# Substitutions in a nanobody against a Prunus IST1-like protein

Target, IST1-like protein from Prunus: MKLFGIGFNSSKCKETVETVVVKARFLQKKKQDEVAKLKSDIASRLRAGEDPIAGPAHVLIKRVIREQNVSVAYEFIEAFCDLVVDRLSTIKEVRECPENLKEGISSLVFAAKKCSHEIPELVTLRNIFRKKYGKAFVSAATNIRPNCGVDTTMIKKLADTNPQGDEKMKIVQEIADKYGIHGSWVEIAGNNCNALVKV

Starting nanobody, numbered sequentially: QVQLVESGGGLVQAGGSLRLSCAASGITISDQSLAWYRQDPGKQRALVARILSDGNTIYDDSVKGRFTISRDNAKNTVHLQMNSLKPEDTAVYYCNARDYSRDPDYWGQGTQVTVSS

Predicted structure:
């Protein structure tokens, strides 16, 4: 019978977490720069009178939302990494996952599934937690099983779903306000018109 | 130059409340990641609460339901409302701003919170 928690390497965990944080910060900067360029392009199109939903800008608006969501997910990853580092001695000393760290640890395990192509060290971190807490713990978080503890906002930010119409219109209004573009764009009655009312 | 100045610390009885404030200058906080950390003597700073650039919040579990982090973009300040204070909350509290276009993070000088039994 294996004794869980024996041989937890807190130094390796700390090093891995620190590398995840460095990469997440770099990627956030990169994504924020990309979003700024996309918003500037969208603003130029709105100023020229292009319909943001029926026209070519619609694709750019969806990209902004997706890039912003991923950037926020990296902020979650950083914050959960901070919480793990703050509690490394507790993780080492206690056999079971502390209830007050379950959200953070489970969320980092889930993040390995979605973000490992950009941050491979998330897989290393997941393997550290698999050795500490077992396969069932890691499988529950990876597959978002009931009561897995993964942060629901982070799940939504990393989901591969089409943005809702109200999300798109919020981005359009935000860009219009920021760049001084007159008018409000409103999606009428779901998708029945696919047209905007200029106010 | 960026400055973060904490205020609102002090002595309070257990069960009481304090509101910490952090005034930022030289940086606009509206789309930054902002946090409060605490430091106990001889220990590293530990995260208490963080408000993400989009307004989502993360709390250390020991303060969930008792503390609330918020930002006021008009005043360029971040706050920590600390309710139901316990003696274990006694620490120096630091304001932190994370600007992803810059490295390293910005830190305040700290404000003492002391909770008496």
């Amino acid at each position: 019978m294996k004794l869980f928690g024996i041989g937890f390497n807190s130094s390796k965990c700390k090093e891995t977490v620190e590398t995840v944080v460095v990469k997440a910060r770099f990627l956030q900067k990169k994504k924020q720069d990309e979003v700024a360029k996309l918003k500037s392009d969208i603003a130029s199109r709105l100023r020229a009178g292009e319909d943001p939903i029926a026209g070519p800008a619609h694709v750019l608006i969806k990209r902004v939302i997706r890039e912003q969501n991923v950037s926020v997910a990296y902020e979650f990853i950083e914050a959960f990494c901070d919480l793990v580092v703050d509690r490394l001695s507790t993780i080492k000393e206690v056999r079971e996952c502390p209830e007050n760290l379950k959200e953070g640890i489970s969320s980092l395990v889930f993040a390995a599934k979605k973000c490992s192509h950009e941050i491979p060290e998330l897989v290393t971190l997941r393997n550290i937690f698999r050795k500490k807490y077992g396969k069932a713990f890691v499988s529950a978080a990876t597959n978002i099983r009931p009561n897995c503890g993964v942060d629901t906002t982070m799940i939504k930010k990393l989901a591969d779903t089409n943005p809702q119409g109200d999300e798109k219109m919020k981005i359009v209004q935000e860009i219009a306000d920021k760049y001084g573009i007159h008018g409000s764009w409103v999606e009428i009655a779901g998708n029945n018109c696919n047209a905007l009312v200029k106010v | 130059q960026v400055q973060l100045v904490e205020s609102g610390g002090g002595l309070v009885q257990a069960g009481g409340s304090l509101r910490l404030s952090c005034a930022a200058s030289g940086i606009t906080i509206s789309d930054q990641s902002l946090a409060w950390y605490r430091q106990d003597p001889g220990k590293q700073r530990a995260l208490v609460a963080r408000i993400l650039s989009d307004g989502n919040t993360i709390y250390d579990d020991s303060v969930k339901g008792r503390f609330t982090i918020s930002r006021d973009n008009a005043k360029n300040t971040v706050h920590l409302q600390m309710n139901s204070l316990k003696p274990e909350d006694t620490a120096v509290y630091y304001c932190n701003a994370r600007d992803y276009s810059r490295d390293p993070d910005y830190w305040g000088q700290g404000t003492q919170v002391t909770v008496s039994s």

All structures and binding outcomes here are computed predictions, not measurements.

## Trial 1: S53→A

Problem: S53→A in the binder's CDR2: good idea or bad idea for binding?

Solution: Bad idea; predicted binding drops sharply. S53 hydrogen-bonds to target E75 through both backbone and side chain. With alanine, no reliable pose emerges, suggesting that the hydroxyl helps anchor the loop.

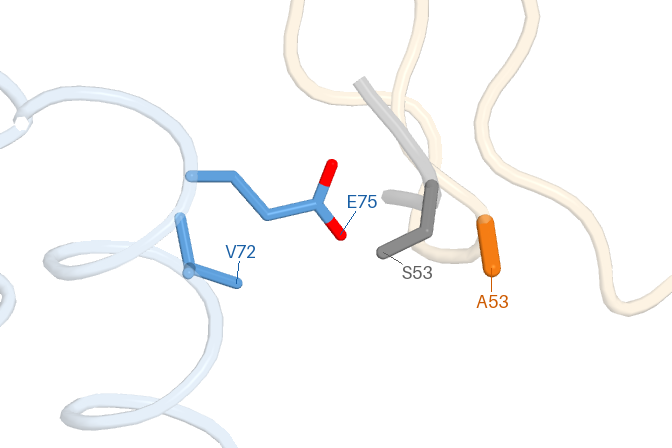
S53→A beside target V72 and E75, with the old side chain gray, the new one orange and target residues blue. Dashes in these pictures mark polar contacts in a single prediction; a bond that most other predictions lack is treated as absent in the text.

## Trial 2: D54→Y

Problem: What would you expect D54→Y, also in CDR2, to do to binding?

Solution: Probably weaken it greatly. D54 rests against target V72 and forms a salt bridge with K157. Tyrosine trades that charge for bulk, which may explain why the model cannot place the binder confidently.

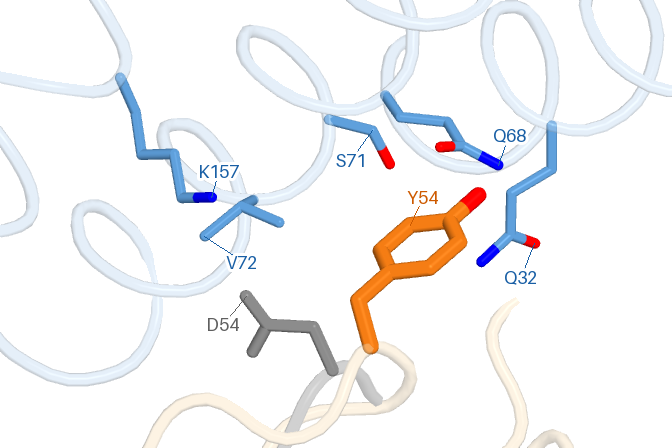
D54→Y with target Q32, Q68, S71, V72 and K157.

## Trial 3: Y59→H

Problem: Would Y59→H, in CDR2, hurt how this binder sticks?

Solution: Yes, it is predicted to hurt. Y59 only grazes target L83, and histidine makes no lasting contact. So small a difference hardly explains the loss.

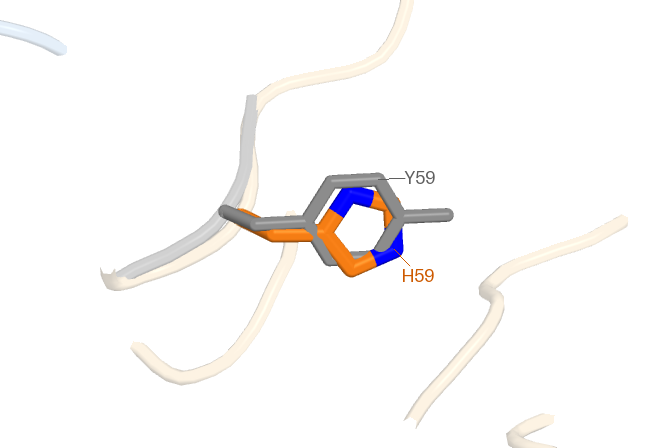
Y59→H, with no target residue close enough to draw.

## Trial 4: S53→T and R98→V

Problem: Do S53→T in CDR2 and R98→V in CDR3 improve recognition of the target?

Solution: Yes, predicted recognition improves, and this becomes the parent sequence. Threonine keeps both hydrogen bonds to target E75 and adds packing against it, while binder Y100 loses its own packing there. V98 still leans on target R25, giving up arginine's salt bridge to E78 but removing a positive charge beside R25. Either substitution could be responsible.

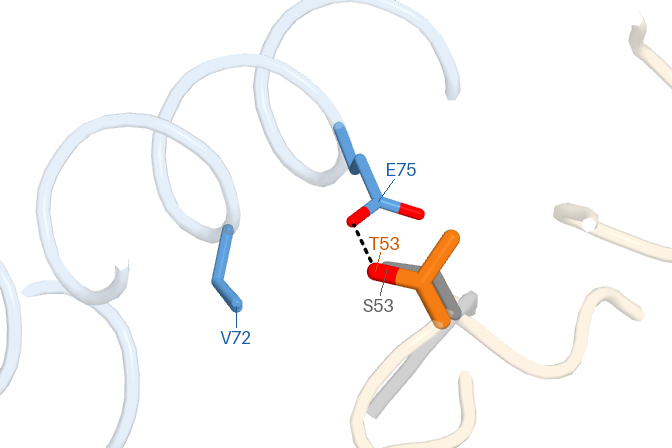
S53→T with target V72 and E75.

## Trial 5: T53→H and N56→Q

Problem: Would T53→H and N56→Q, both in CDR2, compromise the hold on the target?

Solution: Yes, severely, by prediction. In the parent sequence, T53 bonds to target E75 and N56 lies against target F76; the variant finds no dependable pose. Losing the hydroxyl is a plausible cause, but the longer glutamine may contribute.

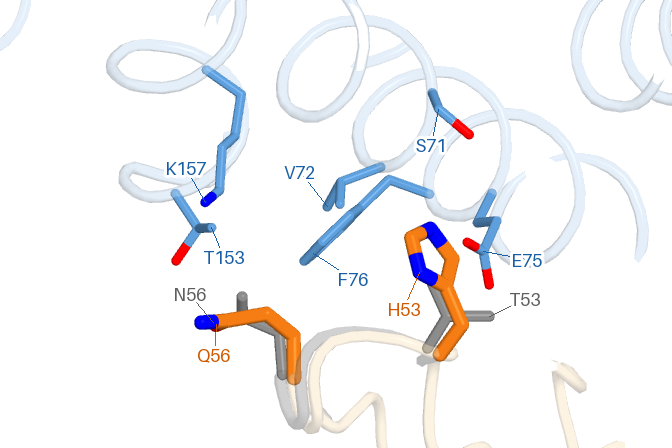
T53→H and N56→Q with target S71, V72, E75, F76, T153 and K157.

## Trial 6: Y100→W and D105→N

Problem: Y100→W with D105→N, in CDR3: good idea or bad idea?

Solution: Bad idea; computed binding falls steeply. Y100 lies along target R25, Q28, K29 and Q32, and D105 pairs with R25. The larger ring, the lost charge or both could explain why no convincing complex forms.

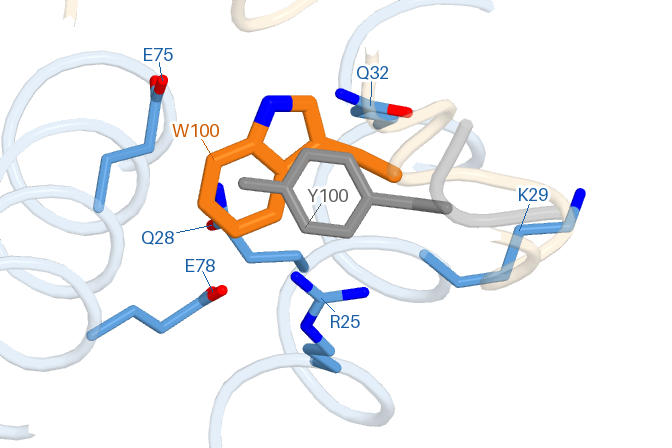
Y100→W, laid onto the parent sequence's pose, with target R25, Q28, K29, Q32, E75 and E78.

## Trial 7: D54→E

Problem: What, if anything, should D54→E do to binding strength?

Solution: It is expected to weaken it greatly. Yet glutamate keeps both the packing on target V72 and the salt bridge to K157, so the contacts do not explain this. Perhaps the loop accommodates only the shorter acid.

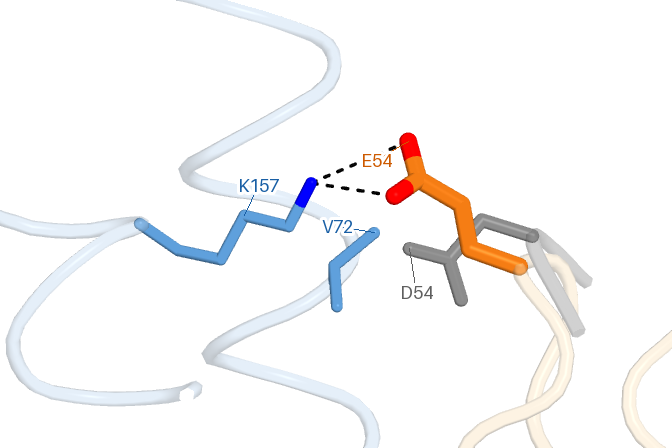
D54→E with target V72 and K157.

## Trial 8: Y100→F

Problem: Would Y100→F hurt how the binder sticks?

Solution: Yes, it is predicted to hurt badly. Y100 packs along target R25, Q28, K29 and Q32, and removing just its hydroxyl leaves no trustworthy pose. Tyrosine hydrogen-bonds to target Q28 and E78 in the starting design, so that polar tip may matter, although the current parent sequence shows neither bond.

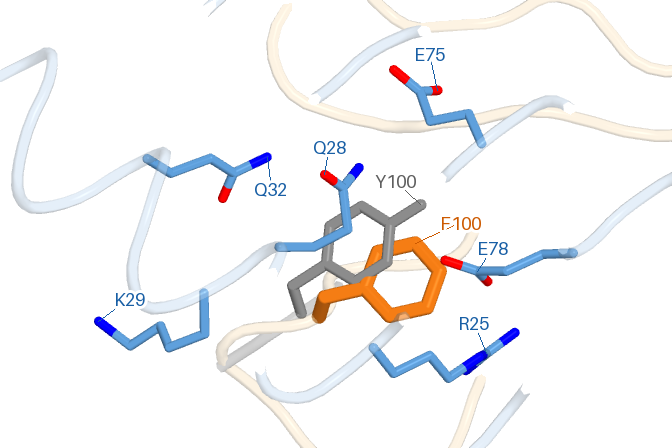
Y100→F, laid onto the parent sequence's pose, with target R25, Q28, K29, Q32, E75 and E78.

## Trial 9: I58→V

Problem: Does I58→V, in CDR2, confer better recognition?

Solution: Yes, modelled recognition improves, and V58 joins the parent sequence. Isoleucine touches target F76 and A79, while valine also reaches F80. The smaller branched side chain seems to settle more snugly onto this hydrophobic helix face.

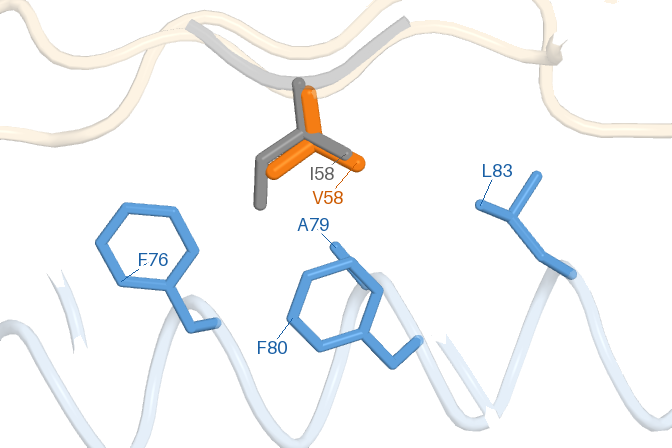
I58→V with target F76, A79, F80 and L83.

## Trial 10: T53→E and Y100→F

Problem: Are T53→E and Y100→F likely to compromise the binder's hold?

Solution: Yes, the predicted hold is far weaker. T53's bonds to target E75 and Y100's packing on R25, Q28 and Q32 give way to an uncertain pose. Glutamate could repel E75, but Y100→F is already damaging alone.

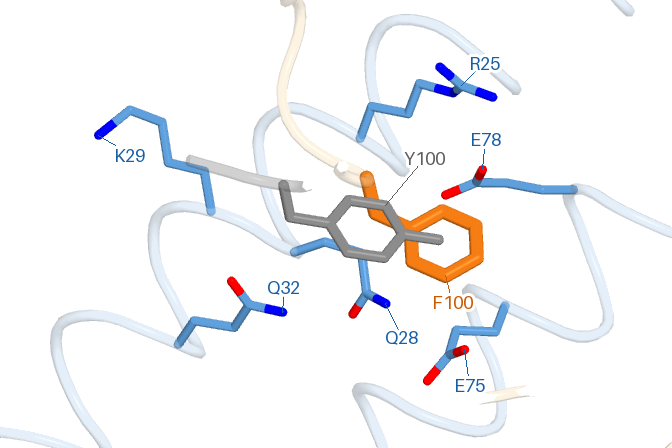
Y100→F, laid onto the parent sequence's pose, with target R25, Q28, K29, Q32, E75 and E78.

## Trial 11: S33→N and L52→W

Problem: S33→N in CDR1 with L52→W in CDR2: good idea or bad idea?

Solution: Bad idea; predicted binding plunges. S33 merely brushes target E75, whereas L52 packs against E75 and F76. The variant cannot be placed reliably, perhaps because tryptophan crowds the helix, though asparagine may share the blame.

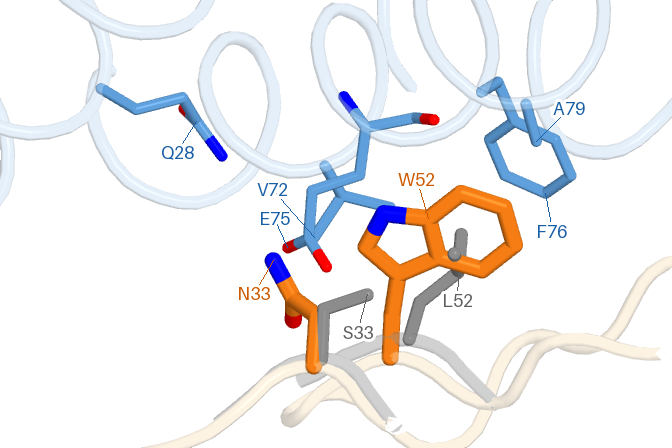
L52→W and S33→N, laid onto the parent sequence's pose, with target Q28, V72, E75, F76 and A79.

## Trial 12: L52→G and T53→R

Problem: What would you expect from L52→G together with T53→R?

Solution: Probably much weaker binding. Glycine loses leucine's packing on target F76 and scarcely reaches E75. Arginine keeps the backbone bond and packing at E75, replaces threonine's side-chain bond with a salt bridge, and hydrogen-bonds to target Q28. Binder N56 also gains target T153. These additions apparently cannot replace a close fit against the helix.

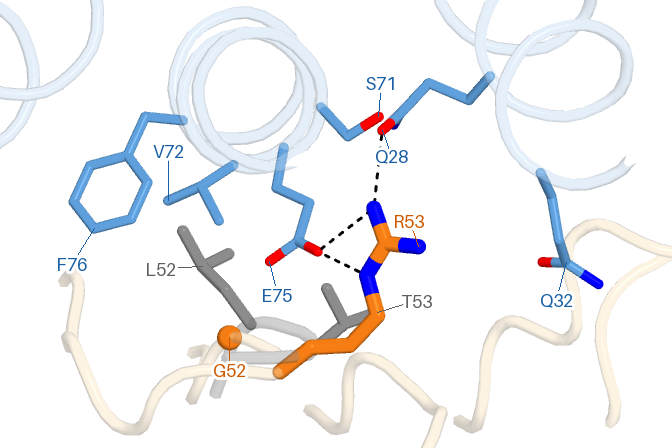
T53→R and L52→G with target Q28, Q32, S71, V72, E75 and F76.

## Trial 13: N56→S and D103→L

Problem: Would N56→S in CDR2 and D103→L in CDR3 hurt binding?

Solution: No, they are predicted to help, and both enter the parent sequence. Serine rests on target F76 as asparagine does. L103 just skims target R25, where aspartate has no steady contact. These modest changes neither explain the gain nor show which substitution supplies it.

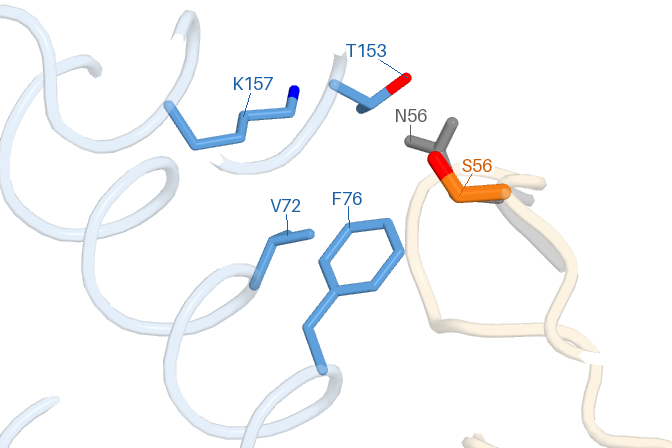
N56→S with target V72, F76, T153 and K157.

## Trial 14: D105→K

Problem: Does D105→K improve recognition of the target?

Solution: No, computed recognition worsens. Aspartate's salt bridge to target R25 is replaced by a positive charge pressed against that arginine. Lysine does pair with target E78, and binder L47 and L103 gain backbone hydrogen bonds to target D86 and R25 respectively, but the charge reversal seems to cost more.

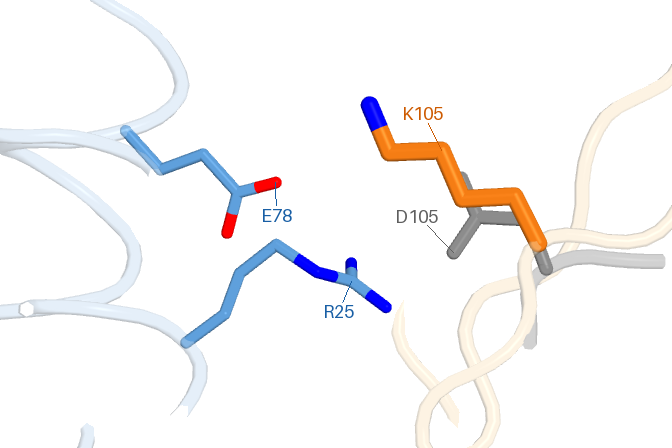
D105→K with target R25 and E78.

## Trial 15: T53→Y and Y100→F

Problem: Would T53→Y with Y100→F compromise the hold?

Solution: Yes, the modelled hold loosens greatly. Y53 keeps only the backbone bond to target E75, turning to pack on V72 and hydrogen-bond to Q68. F100 loses the hydrogen bond Y100 now makes to target E78, and its packing shifts from Q28, Q32 and E78 to Q28, K29 and E75. Binder S33 gains a bond to E75, while binder A46 leaves target D86. Given trial 8, phenylalanine alone might explain the drop.

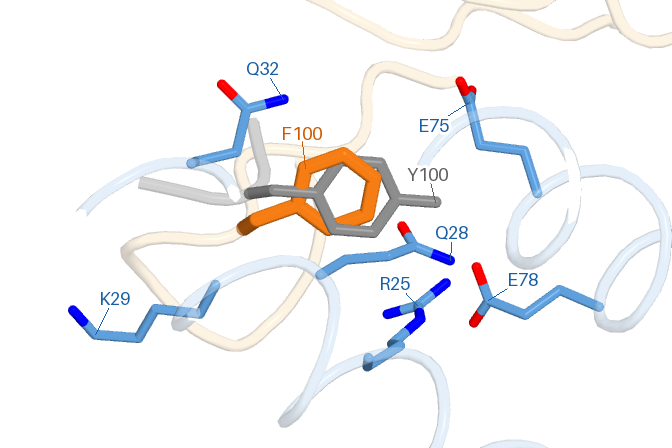
Y100→F with target R25, Q28, K29, Q32, E75 and E78.

## Trial 16: V58→F

Problem: V58→F: good idea or bad idea for binding?

Solution: Bad idea; predicted affinity falls a long way. Valine nestles against target F76, A79 and F80, but phenylalanine yields no credible pose. Since valine also outperforms isoleucine, space here appears limited.

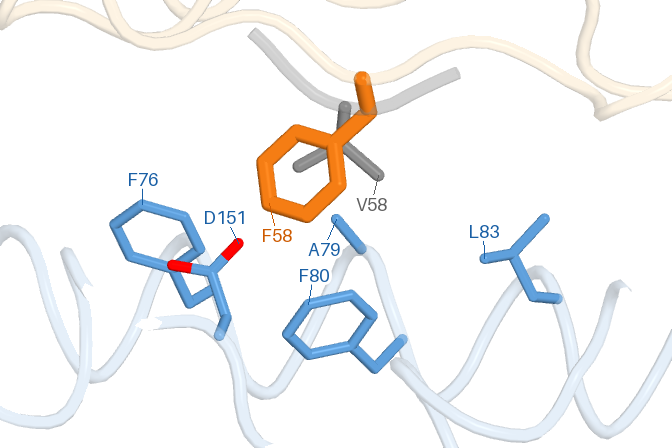
V58→F with target F76, A79, F80, L83 and D151.

## Trial 17: V98→I and D105→E

Problem: What would you expect V98→I and D105→E to do to binding?

Solution: Probably nothing much, so the parent sequence stays. Glutamate preserves the salt bridge to target R25. Isoleucine exchanges valine's packing on R25 for glancing contact with R25 and E78. Binder S101 gains a backbone bond to target K29, and binder Y100 loses target Q32. The trades seem to balance.

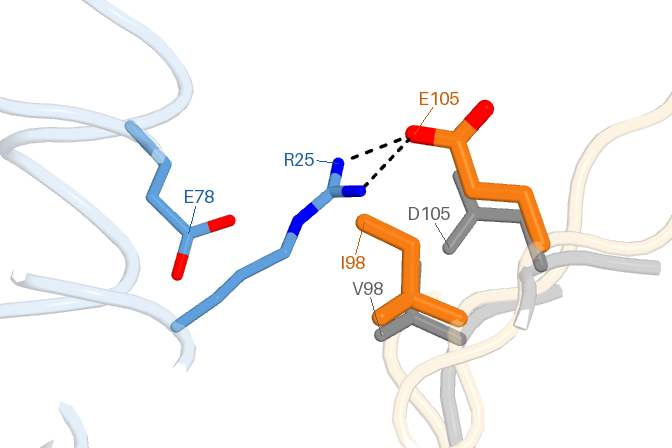
D105→E and V98→I with target R25 and E78.

## Trial 18: S56→D and V98→A

Problem: Would S56→D and V98→A hurt how the binder sticks?

Solution: Yes, they are predicted to hurt greatly. S56 packs on target F76 and V98 on target R25, but the variant has no well-defined pose. A charge beside an aromatic face, reduced packing from alanine, or both may be responsible.

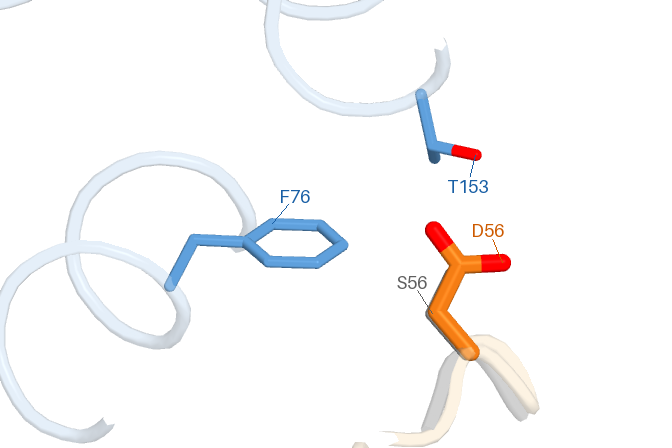
S56→D, laid onto the parent sequence's pose, with target F76 and T153.

## What this target wants from a binder

The best design comes from trial 13 and carries S53→T, N56→S, I58→V, R98→V and D103→L. It is predicted to bind far better than the start, with a confidently modelled interface.

Its sequence: QVQLVESGGGLVQAGGSLRLSCAASGITISDQSLAWYRQDPGKQRALVARILTDGSTVYDDSVKGRFTISRDNAKNTVHLQMNSLKPEDTAVYYCNAVDYSRLPDYWGQGTQVTVSS

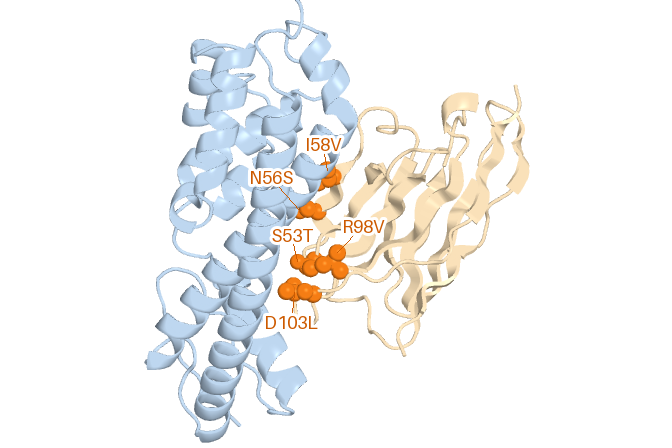
The final complex, with the target pale blue, the binder pale orange and side chains that differ from the start as orange spheres.

In CDR2, the predictions favor a close fit to the target helix bearing V72, E75, F76, A79 and F80. That means leucine at binder position 52, a small hydroxyl at 53 for E75, aspartate specifically at 54 for K157, a small neutral residue at 56 and compact valine at 58. Y59 is worth keeping despite its minimal contact.

In CDR3, they favor tyrosine at 100, packed on target Q28 and Q32 and bonded to E78, with a branched hydrophobic residue at 98 and an acid at 105 facing target R25. The preferences at 52, 56 and 98 are less certain, resting on paired substitutions.

The framework contributes too, though no trial varies it. Binder Y37 bonds to target D82, A46 and L47 pack along the helix from A79 to D86, and binder D60 and K64 form salt bridges with target R87 and E103.

The predictions argue against bulky side chains at 52, 53, 54 and 58, removing the hydroxyl at 53 or 100, and placing a positive charge beside target R25. Extra contacts alone do not ensure better predicted binding.